User: The target is a HicB-like antitoxin of toxin-antitoxin system domain-containing protein, from Pseudomonadota.

Target sequence: MLSYPVILTPDTNGTLLVTCPDLPEVTTFGEDEAEALARAVDALETMIAARIDDREDVPLPSEPGEGQRAVRLSALTAAKVLLYAEMRAQGVRKAELARRLHWHMPQVDRLIDLNHASRLDQIEAALAALGKRLDVTVKAA

Starting minibinder sequence: GDEERKADEREQRKYIKRATKFYVKRSASEDEAYRLMGAFAAALKKEGGFVSDEIKEFIEDFLEKELEKKRRQ

The predicted pose of the binder on its target:
């Protein structure tokens, strides 16, 4: 699972500022910790999607520093981000991946569109075309 | 050096554009958007160690541009 470290800093007026070491554009705040973290999830997903749209690298999470909290991507979003990261690492563009899968380009576009509810079997097929497999673990909350 | 500083400012501008669009879209008021951008500018300075006057001006100019676009929608 992809969990990004975040730093919560008390601000004046009792609000909490949230920053993310891995993604400087992930900056927000909330009236309490729960709101600040919820807004951080939204910001994180949005800024990662923007990086994907711009065909930029998406940094994988750093190890959290002492006292840092973490913001976790959903399993589906994490799988999509990992697929994109693997495409970047291998230099495999969308057209080449579509060719390997015998798919049309829009099918690959949707797999890395964080706003699309993709099927898990399609993500697994795309990763298999890259020589990778998902490994799924259930942990205590 | 000077080339590293220019590269840093190019990255800062990119992050500013992304953050500004997000804050304008998510903010309930223009005052909230200005507050978020102020916090973001402070976070940039803290993480990067330096935010030039040109970058500060860009933040304010780009935020006003995005707010103007929202007013027209």
């Amino acid at each position: 699972m992809l969990s990004y470290p975040v730093i919560l800093t008390p601000d004046t007026n009792g609000t909490l500022l949230v920053t993310c070491p891995d993604l400087p554009e992930v900056t927000t705040f909330g009236e309490d910790e729960a709101e600040a973290l919820a807004r951080a999830v939204d910001a994180l997903e949005t800024m990662i999607a923007a990086r994907i749209d711009d065909r930029e690298d998406v940094p994988l999470p750093s190890e959290p520093g002492e006292g840092q909290r973490a913001v976790r991507l959903s399993a589906l979003t994490a799988a999509k981000v990992l697929l994109y990261a693997e495409m970047r690492a291998q230099g495999v563009r969308k057209a080449e991946l579509a060719r390997r899968l015998h798919w049309h380009m829009p099918q690959v576009d949707r797999l890395i569109d964080l706003n699309h509810a993709s099927r898990l079997d399609q993500i697994e097929a795309a990763l298999a075309a890259l020589g990778k497999r998902l490994d799924v673990t259930v942990k205590a909350a | 050096g000077d080339e590293e500083r220019k590269a840093d400012e190019r990255e800062q501008r990119k992050y500013i554009k992304r953050a500004t669009k997000f804050y304008v879209k998510r903010s309930a008021s223009e005052d909230e958007a200005y507050r978020l951008m102020g916090a973001f500018a402070a976070a940039l300075k803290k993480e990067g160690g330096f935010v030039s006057d040109e970058i500060k001006e860009f933040i304010e100019d780009f935020l006003e541009k995005e707010l103007e676009k929202k007013r027209r929608q």

Expert: Every structure and binding outcome discussed here is a computational prediction rather than a measurement.

User: What does K14->R/F22->L/R26->E do in the binder's first helix?

Expert: Binder K14 forms a salt bridge with target E56, F22 lies against target D42, A43, T46 and M47, and R26 pairs with target D42 and hydrogen-bonds to T46. Computed binding goes down, so the starting design remains the reference. The mutant has no reliable pose, but a glutamate facing target D42 plausibly turns attraction into repulsion. The other replacements may contribute.

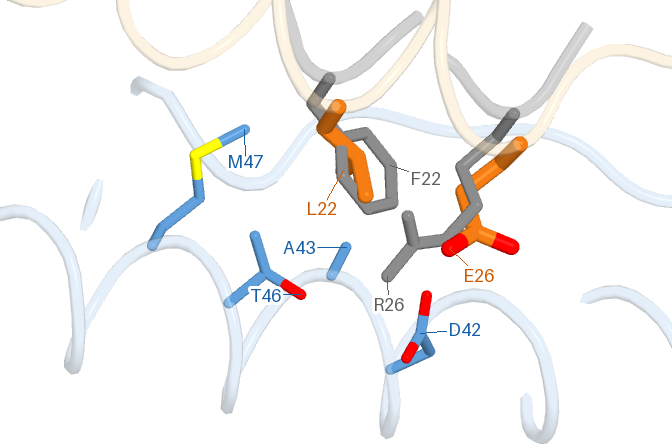
F22->L/R26->E beside target D42, A43, T46 and M47, with old side chains gray, new ones orange and target residues blue. Each close-up shows one of several predicted models, with close polar atoms joined by dashes; the text follows the consensus of the predictions, so the two can differ.

User: What about A43->N in the second helix?

Expert: Binder A43 only grazes target T19 and T27. Predicted binding is essentially unchanged, and the reference keeps alanine. The asparagine rests against target T19 and hydrogen-bonds to T27, perhaps gaining only enough to repay the cost of shedding water.

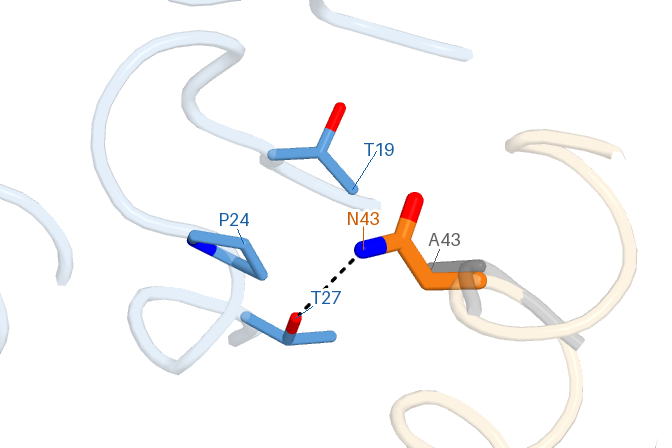
A43->N with target T19, P24 and T27.

User: How does F22->N/R26->L compare?

Expert: Binder F22 covers the target helix around T46 and M47, while R26 pairs with target D42. Predicted binding is reduced, and neither replacement is kept. No dependable pose emerges. Giving up both an aromatic surface and a salt bridge is a likely cause, though their shares cannot be separated.

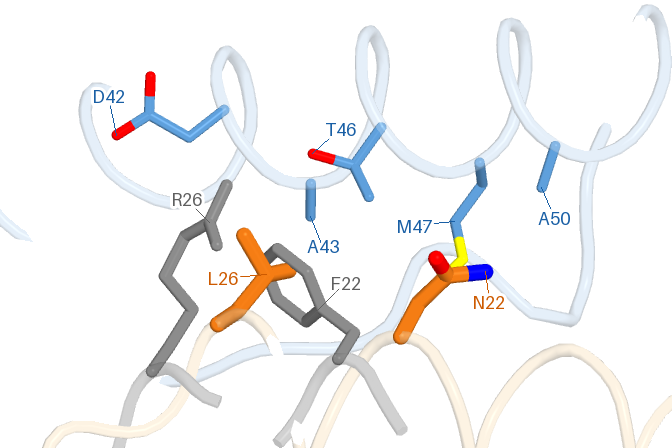
F22->N/R26->L with target D42, A43, T46, M47 and A50.

User: And A39->K/E47->Y, both in the second helix?

Expert: Binder A39 touches target L17 and F29, and E47 has no lasting contact. Computed binding goes up sharply, making this mutant the reference. Binder K39 forms a salt bridge with target D11 and a hydrogen bond to T15 while still touching F29, and binder Y47 meets target T19. Elsewhere, binder Y23 shifts its packing from target T27 to F29, and binder A43 reaches target L17, while the binder loses its Y15 hydrogen bond to target R51 and its E32 salt bridge to target R39. Better coverage of the target's strands probably helps, but neither replacement can take the credit alone.

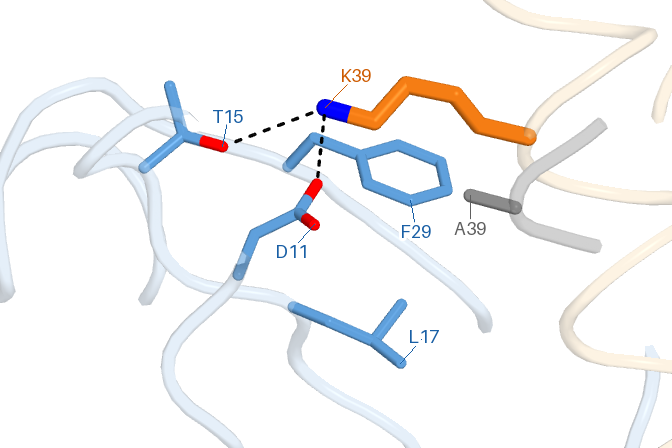
A39->K with target D11, T15, L17 and F29.

User: What happens with Y15->V/A43->N/E60->R?

Expert: Binder Y15, in the first helix, sits against target P24 and E25, and binder A43 against target L17. E60, in the binder's third helix, makes no stable contact. The combination is predicted to impair binding and is set aside. V15 keeps the same partners, N43 only brushes the target, and R60 stays unengaged. Binder R18 and Y23 lose some packing and R26 loses its hydrogen bond to target T46, so a poorer overall fit may be responsible.

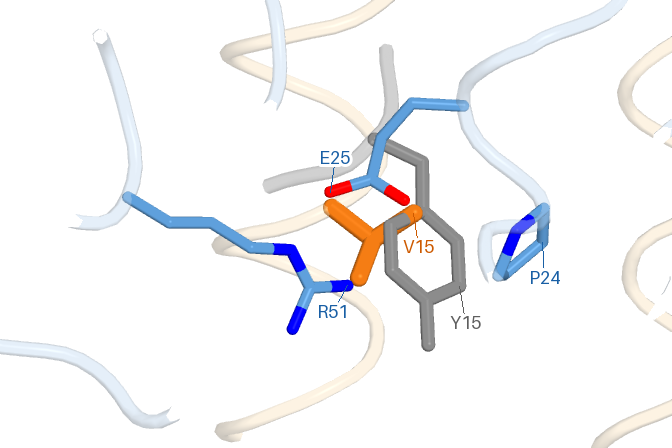
Y15->V with target P24, E25 and R51.

User: What does R18->K do by itself?

Expert: Binder R18, in the first helix, forms salt bridges with target E25, D54 and E56 and lies against A50 and the like-charged R51. Predicted binding is greatly reduced, so arginine stays. The mutant cannot be placed with confidence. Since lysine keeps the charge, this acidic cluster probably needs arginine's reach and its broad guanidinium group, which can engage several carboxylates together.

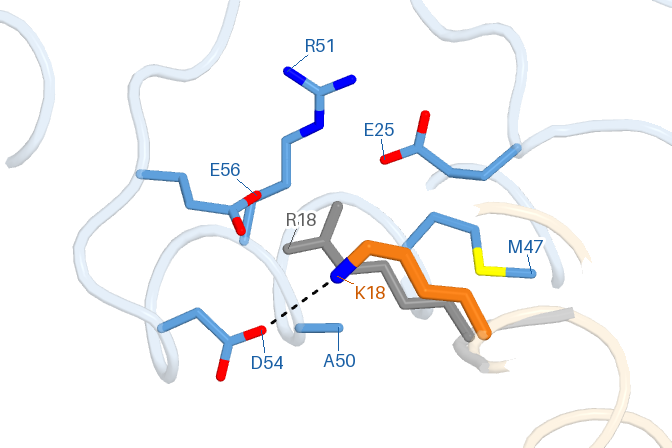
R18->K with target E25, A50, R51, D54 and E56.

User: How does K14->E/F22->L/K39->R fare?

Expert: Binder K14 pairs with target E56, F22 covers the target helix, and K39 engages target D11, T15 and F29. Computed binding goes down steeply, and the reference holds. There is no trustworthy pose to inspect. Charge reversal beside target E56 and a smaller side chain at binder position 22 are plausible causes, and the effect of K39->R alone is unknown.

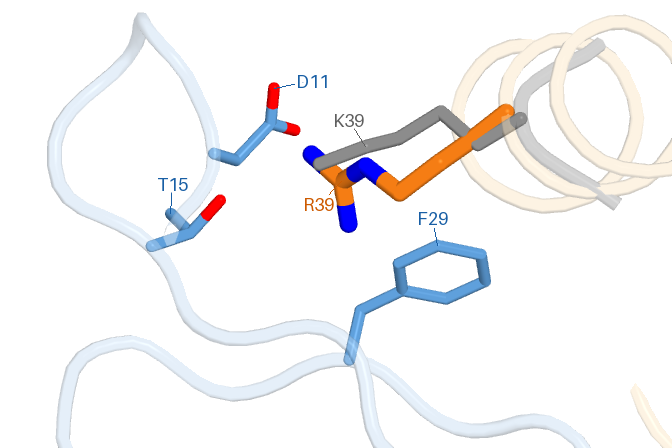
K39->R, laid onto the reference's pose, with target D11, T15 and F29.

User: What about Y15->V alone?

Expert: Binder Y15 rests on target P24 and E25. This replacement is expected to reduce affinity substantially and is not adopted here. Valine still touches both residues, but binder R18 stops packing against target E25, Y23 leaves target F29, and K39 loses its hydrogen bond to target T15. Binder A19 and Y23 gain contacts with target E25. The smaller side chain seems to change how the binder sits, unfavorably in this sequence.

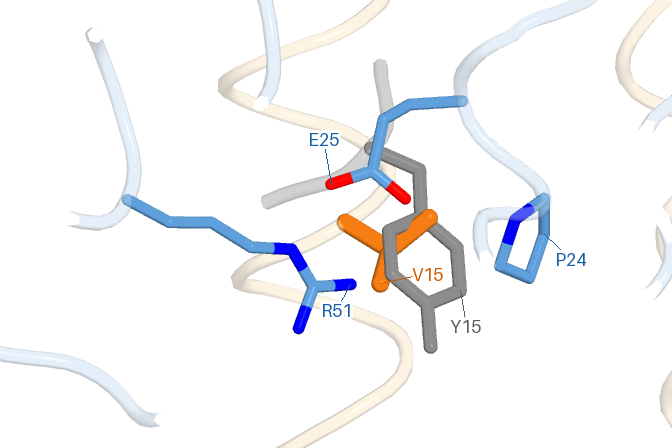
Y15->V beside target P24, E25 and R51.

User: And R18->K/Y47->M?

Expert: Binder R18 bridges target E25, D54 and E56, and Y47 touches target T19. The pair is predicted to impair binding severely, leaving the reference as it is. The pose is too uncertain to assign contacts. R18->K alone is enough for a large loss, so this says little about methionine at binder position 47.

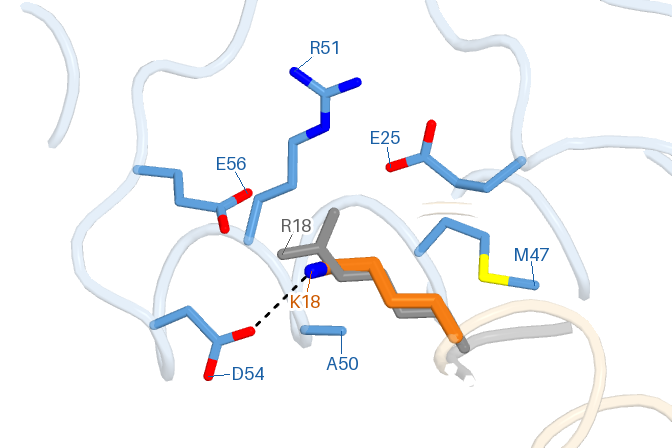
R18->K among target E25, M47, R51, D54 and E56.

User: What is the effect of Y23->I in the first helix?

Expert: Binder Y23 hydrogen-bonds to the backbone of target T27 and leans on F29. Computed binding goes down a long way, and the mutant is dropped. Isoleucine only skims target T27, and its side chain cannot hydrogen-bond. Binder K39 also trades target T15 and F29 for L17. In this background, the new contacts apparently fail to make up for those lost.

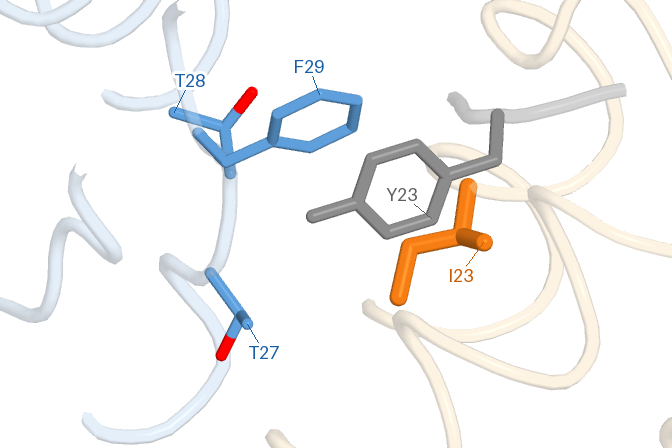
Y23->I with target T27, T28 and F29.

User: How about A43->L?

Expert: Binder A43 sits against target L17. Predicted binding is strongly reduced, so alanine is retained. Leucine touches target L17, T19 and T27, but binder Y23 loses target F29 and K39 loses its bond to target T15. The added bulk may wedge neighboring parts of the interface apart.

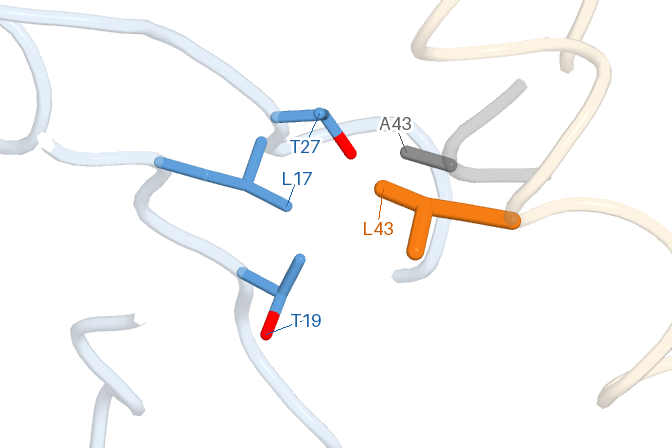
A43->L with target L17, T19 and T27.

User: What does Y15->V/Y23->I/E60->R give?

Expert: Binder Y15 contacts target P24 and E25, Y23 holds target T27 and F29, and E60 has no steady partner on the target. Predicted binding is improved, and this mutant becomes the reference with all three replacements. V15 keeps the tyrosine's partners, I23 hardly reaches target T27, and R60 makes no lasting contact. Binder A19 now touches target E25, and binder E32 target F29, while hydrogen bonds to target T15 and T46 disappear.

These contacts do not explain the gain. Y15->V and Y23->I are each very unfavorable alone, and E60->R also appears in a mutant that ranks lower, so the benefit seems to depend on the combination.

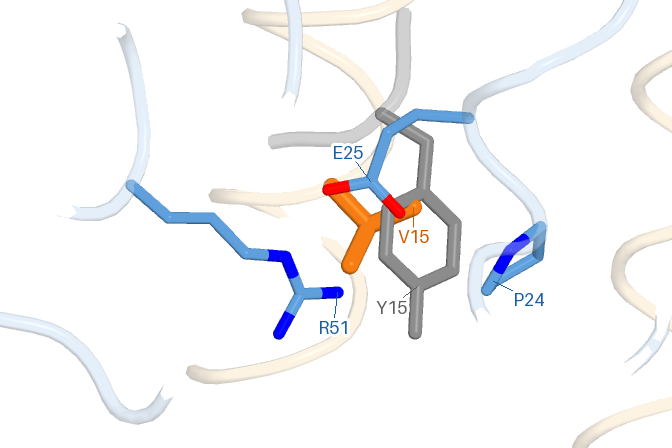
Y15->V next to target P24, E25 and R51.

User: What about E11->L/E32->P/L44->K?

Expert: Binder E11, in the first helix, forms a salt bridge with target R51 while lying near the like-charged E56. In the binder's second helix, E32 touches target F29 and L44 has no stable contact. This set is expected to reduce affinity greatly and is discarded. Without a reliable pose, the lost salt bridge and a proline disturbing the helix are only possible explanations.

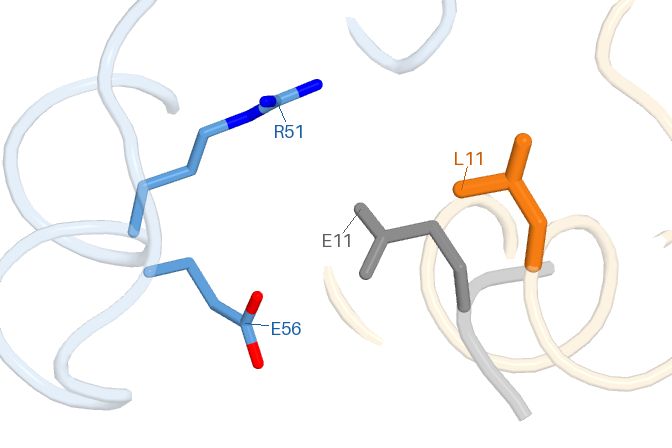
E11->L with target R51 and E56.

User: How does R18->H/K39->H turn out?

Expert: In this reference, binder R18 pairs with target E25 and D54, and K39 pairs with target D11 and touches L17. Computed binding goes down, so both residues stay. H18 contacts target A50 and hydrogen-bonds to D54, and H39 still touches target L17, but neither forms a salt bridge. Histidine is shorter and mostly neutral, which probably suits these acidic sites poorly.

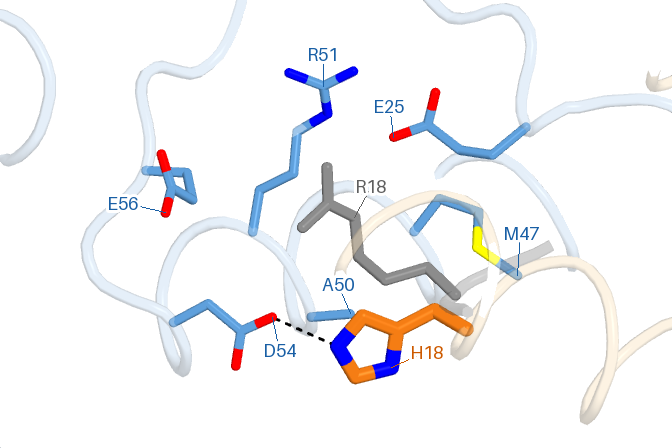
R18->H with target E25, A50, R51, D54 and E56.

User: And E11->D/R18->Q?

Expert: Binder E11 pairs with target R51, and R18 with target E25 and D54. Predicted binding is much reduced, and the reference stands. No convincing pose is found. Glutamine's lack of charge is a likely cause, consistent with the other replacements of R18, though the shorter aspartate may also reach target R51 less well.

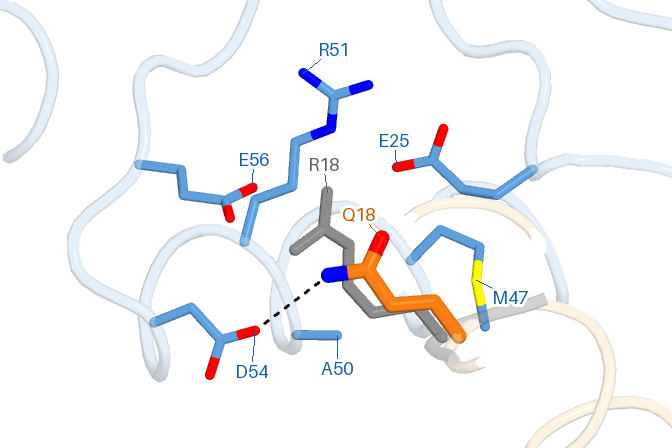
R18->Q with target E25, A50, R51, D54 and E56.

User: What does G48->Y do in the second helix?

Expert: Binder G48 has no persistent contact with the target. The replacement is expected to enhance affinity and joins the reference. Tyrosine makes no steady contact either, so direct packing does not explain the result. It may stabilize the helix relative to flexible glycine, and binder E11 also no longer sits close to the like-charged target E56.

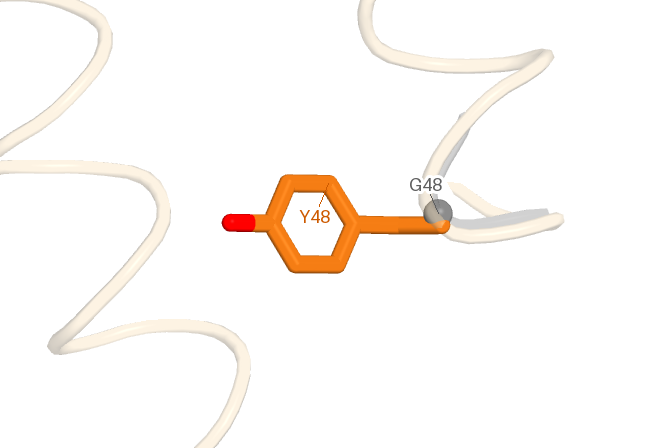
G48->Y, with no target residue near enough to be drawn.

User: How does R35->M/L67->M compare?

Expert: Binder R35, in the second helix, forms a salt bridge with target D11 and a hydrogen bond to N13. L67, in the binder's third helix, does not engage the target. Computed binding stays about level, and the pair is not carried forward. M35 lies against target F29, while M67 remains unengaged. Hydrophobic packing may offset the lost polar contacts.

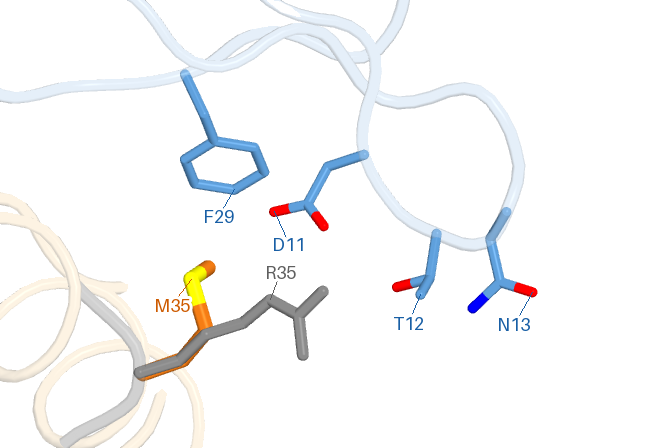
R35->M with target D11, T12, N13 and F29.

User: What happens with R26->H/L44->F?

Expert: Binder R26 pairs with target D42, and L44 just brushes target P24. The mutant is predicted to impair binding heavily and is not kept. H26 scarcely reaches target R39 and D42, and F44 has no stable contact. Binder F40 loses target P24 and E25, although R18 and Y48 gain contacts nearby. The missing salt bridge and the disturbed F40 packing probably both matter, but neither replacement is tested alone.

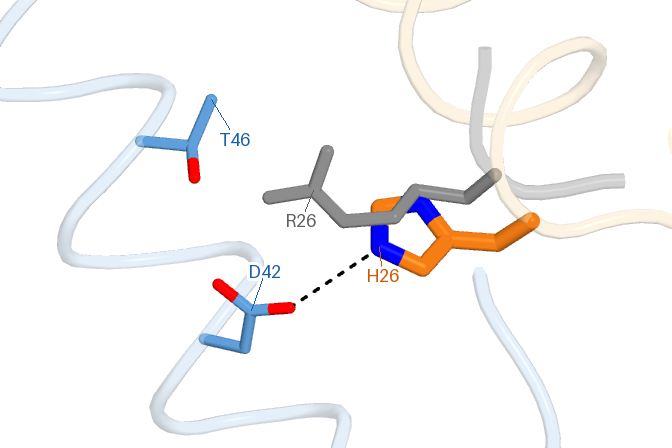
R26->H with target D42 and T46.

User: Which design ranks highest overall?

Expert: It is the current reference, carrying Y15->V/Y23->I/A39->K/E47->Y/G48->Y/E60->R. Its predicted binding is greatly improved over the start, and its interface is modelled with confidence.

Final sequence: GDEERKADEREQRKVIKRATKFIVKRSASEDEAYRLMGKFAAALKKYYGFVSDEIKEFIRDFLEKELEKKRRQ

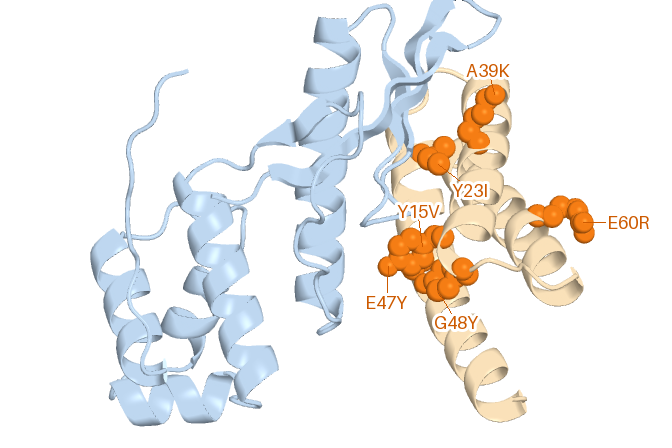
The whole final complex, with the target pale blue, the binder pale orange and side chains that differ from the start as orange spheres.

User: What does this target want from a binder?

Expert: The predictions favor long, positive side chains facing its acidic residues. The clearest case is binder R18 at target E25 and D54, where even lysine falls far short. Binder K14 at target E56, R26 at target D42 and K39 at target D11 follow the pattern, though their evidence comes from combined replacements.

The favored designs also supply nonpolar packing: binder F22 on the target helix around T46 and M47, L36 on target T28 and F29, F40 on target P24, E25 and T27, and Y47 on target P21, D22 and P24 in the final model. Binder L36 and F40 are never varied. On the binder, tyrosine is preferred to glycine at 48, position 35 appears to tolerate methionine, and position 43 suits alanine, with asparagine neutral in the starting design.

The predictions argue against shortening, neutralizing or reversing the positive side chains at binder positions 14, 18, 26 and 39, shrinking F22, or putting leucine at 43. They favor V15 and I23 only as a set with R60, so neither should be introduced alone.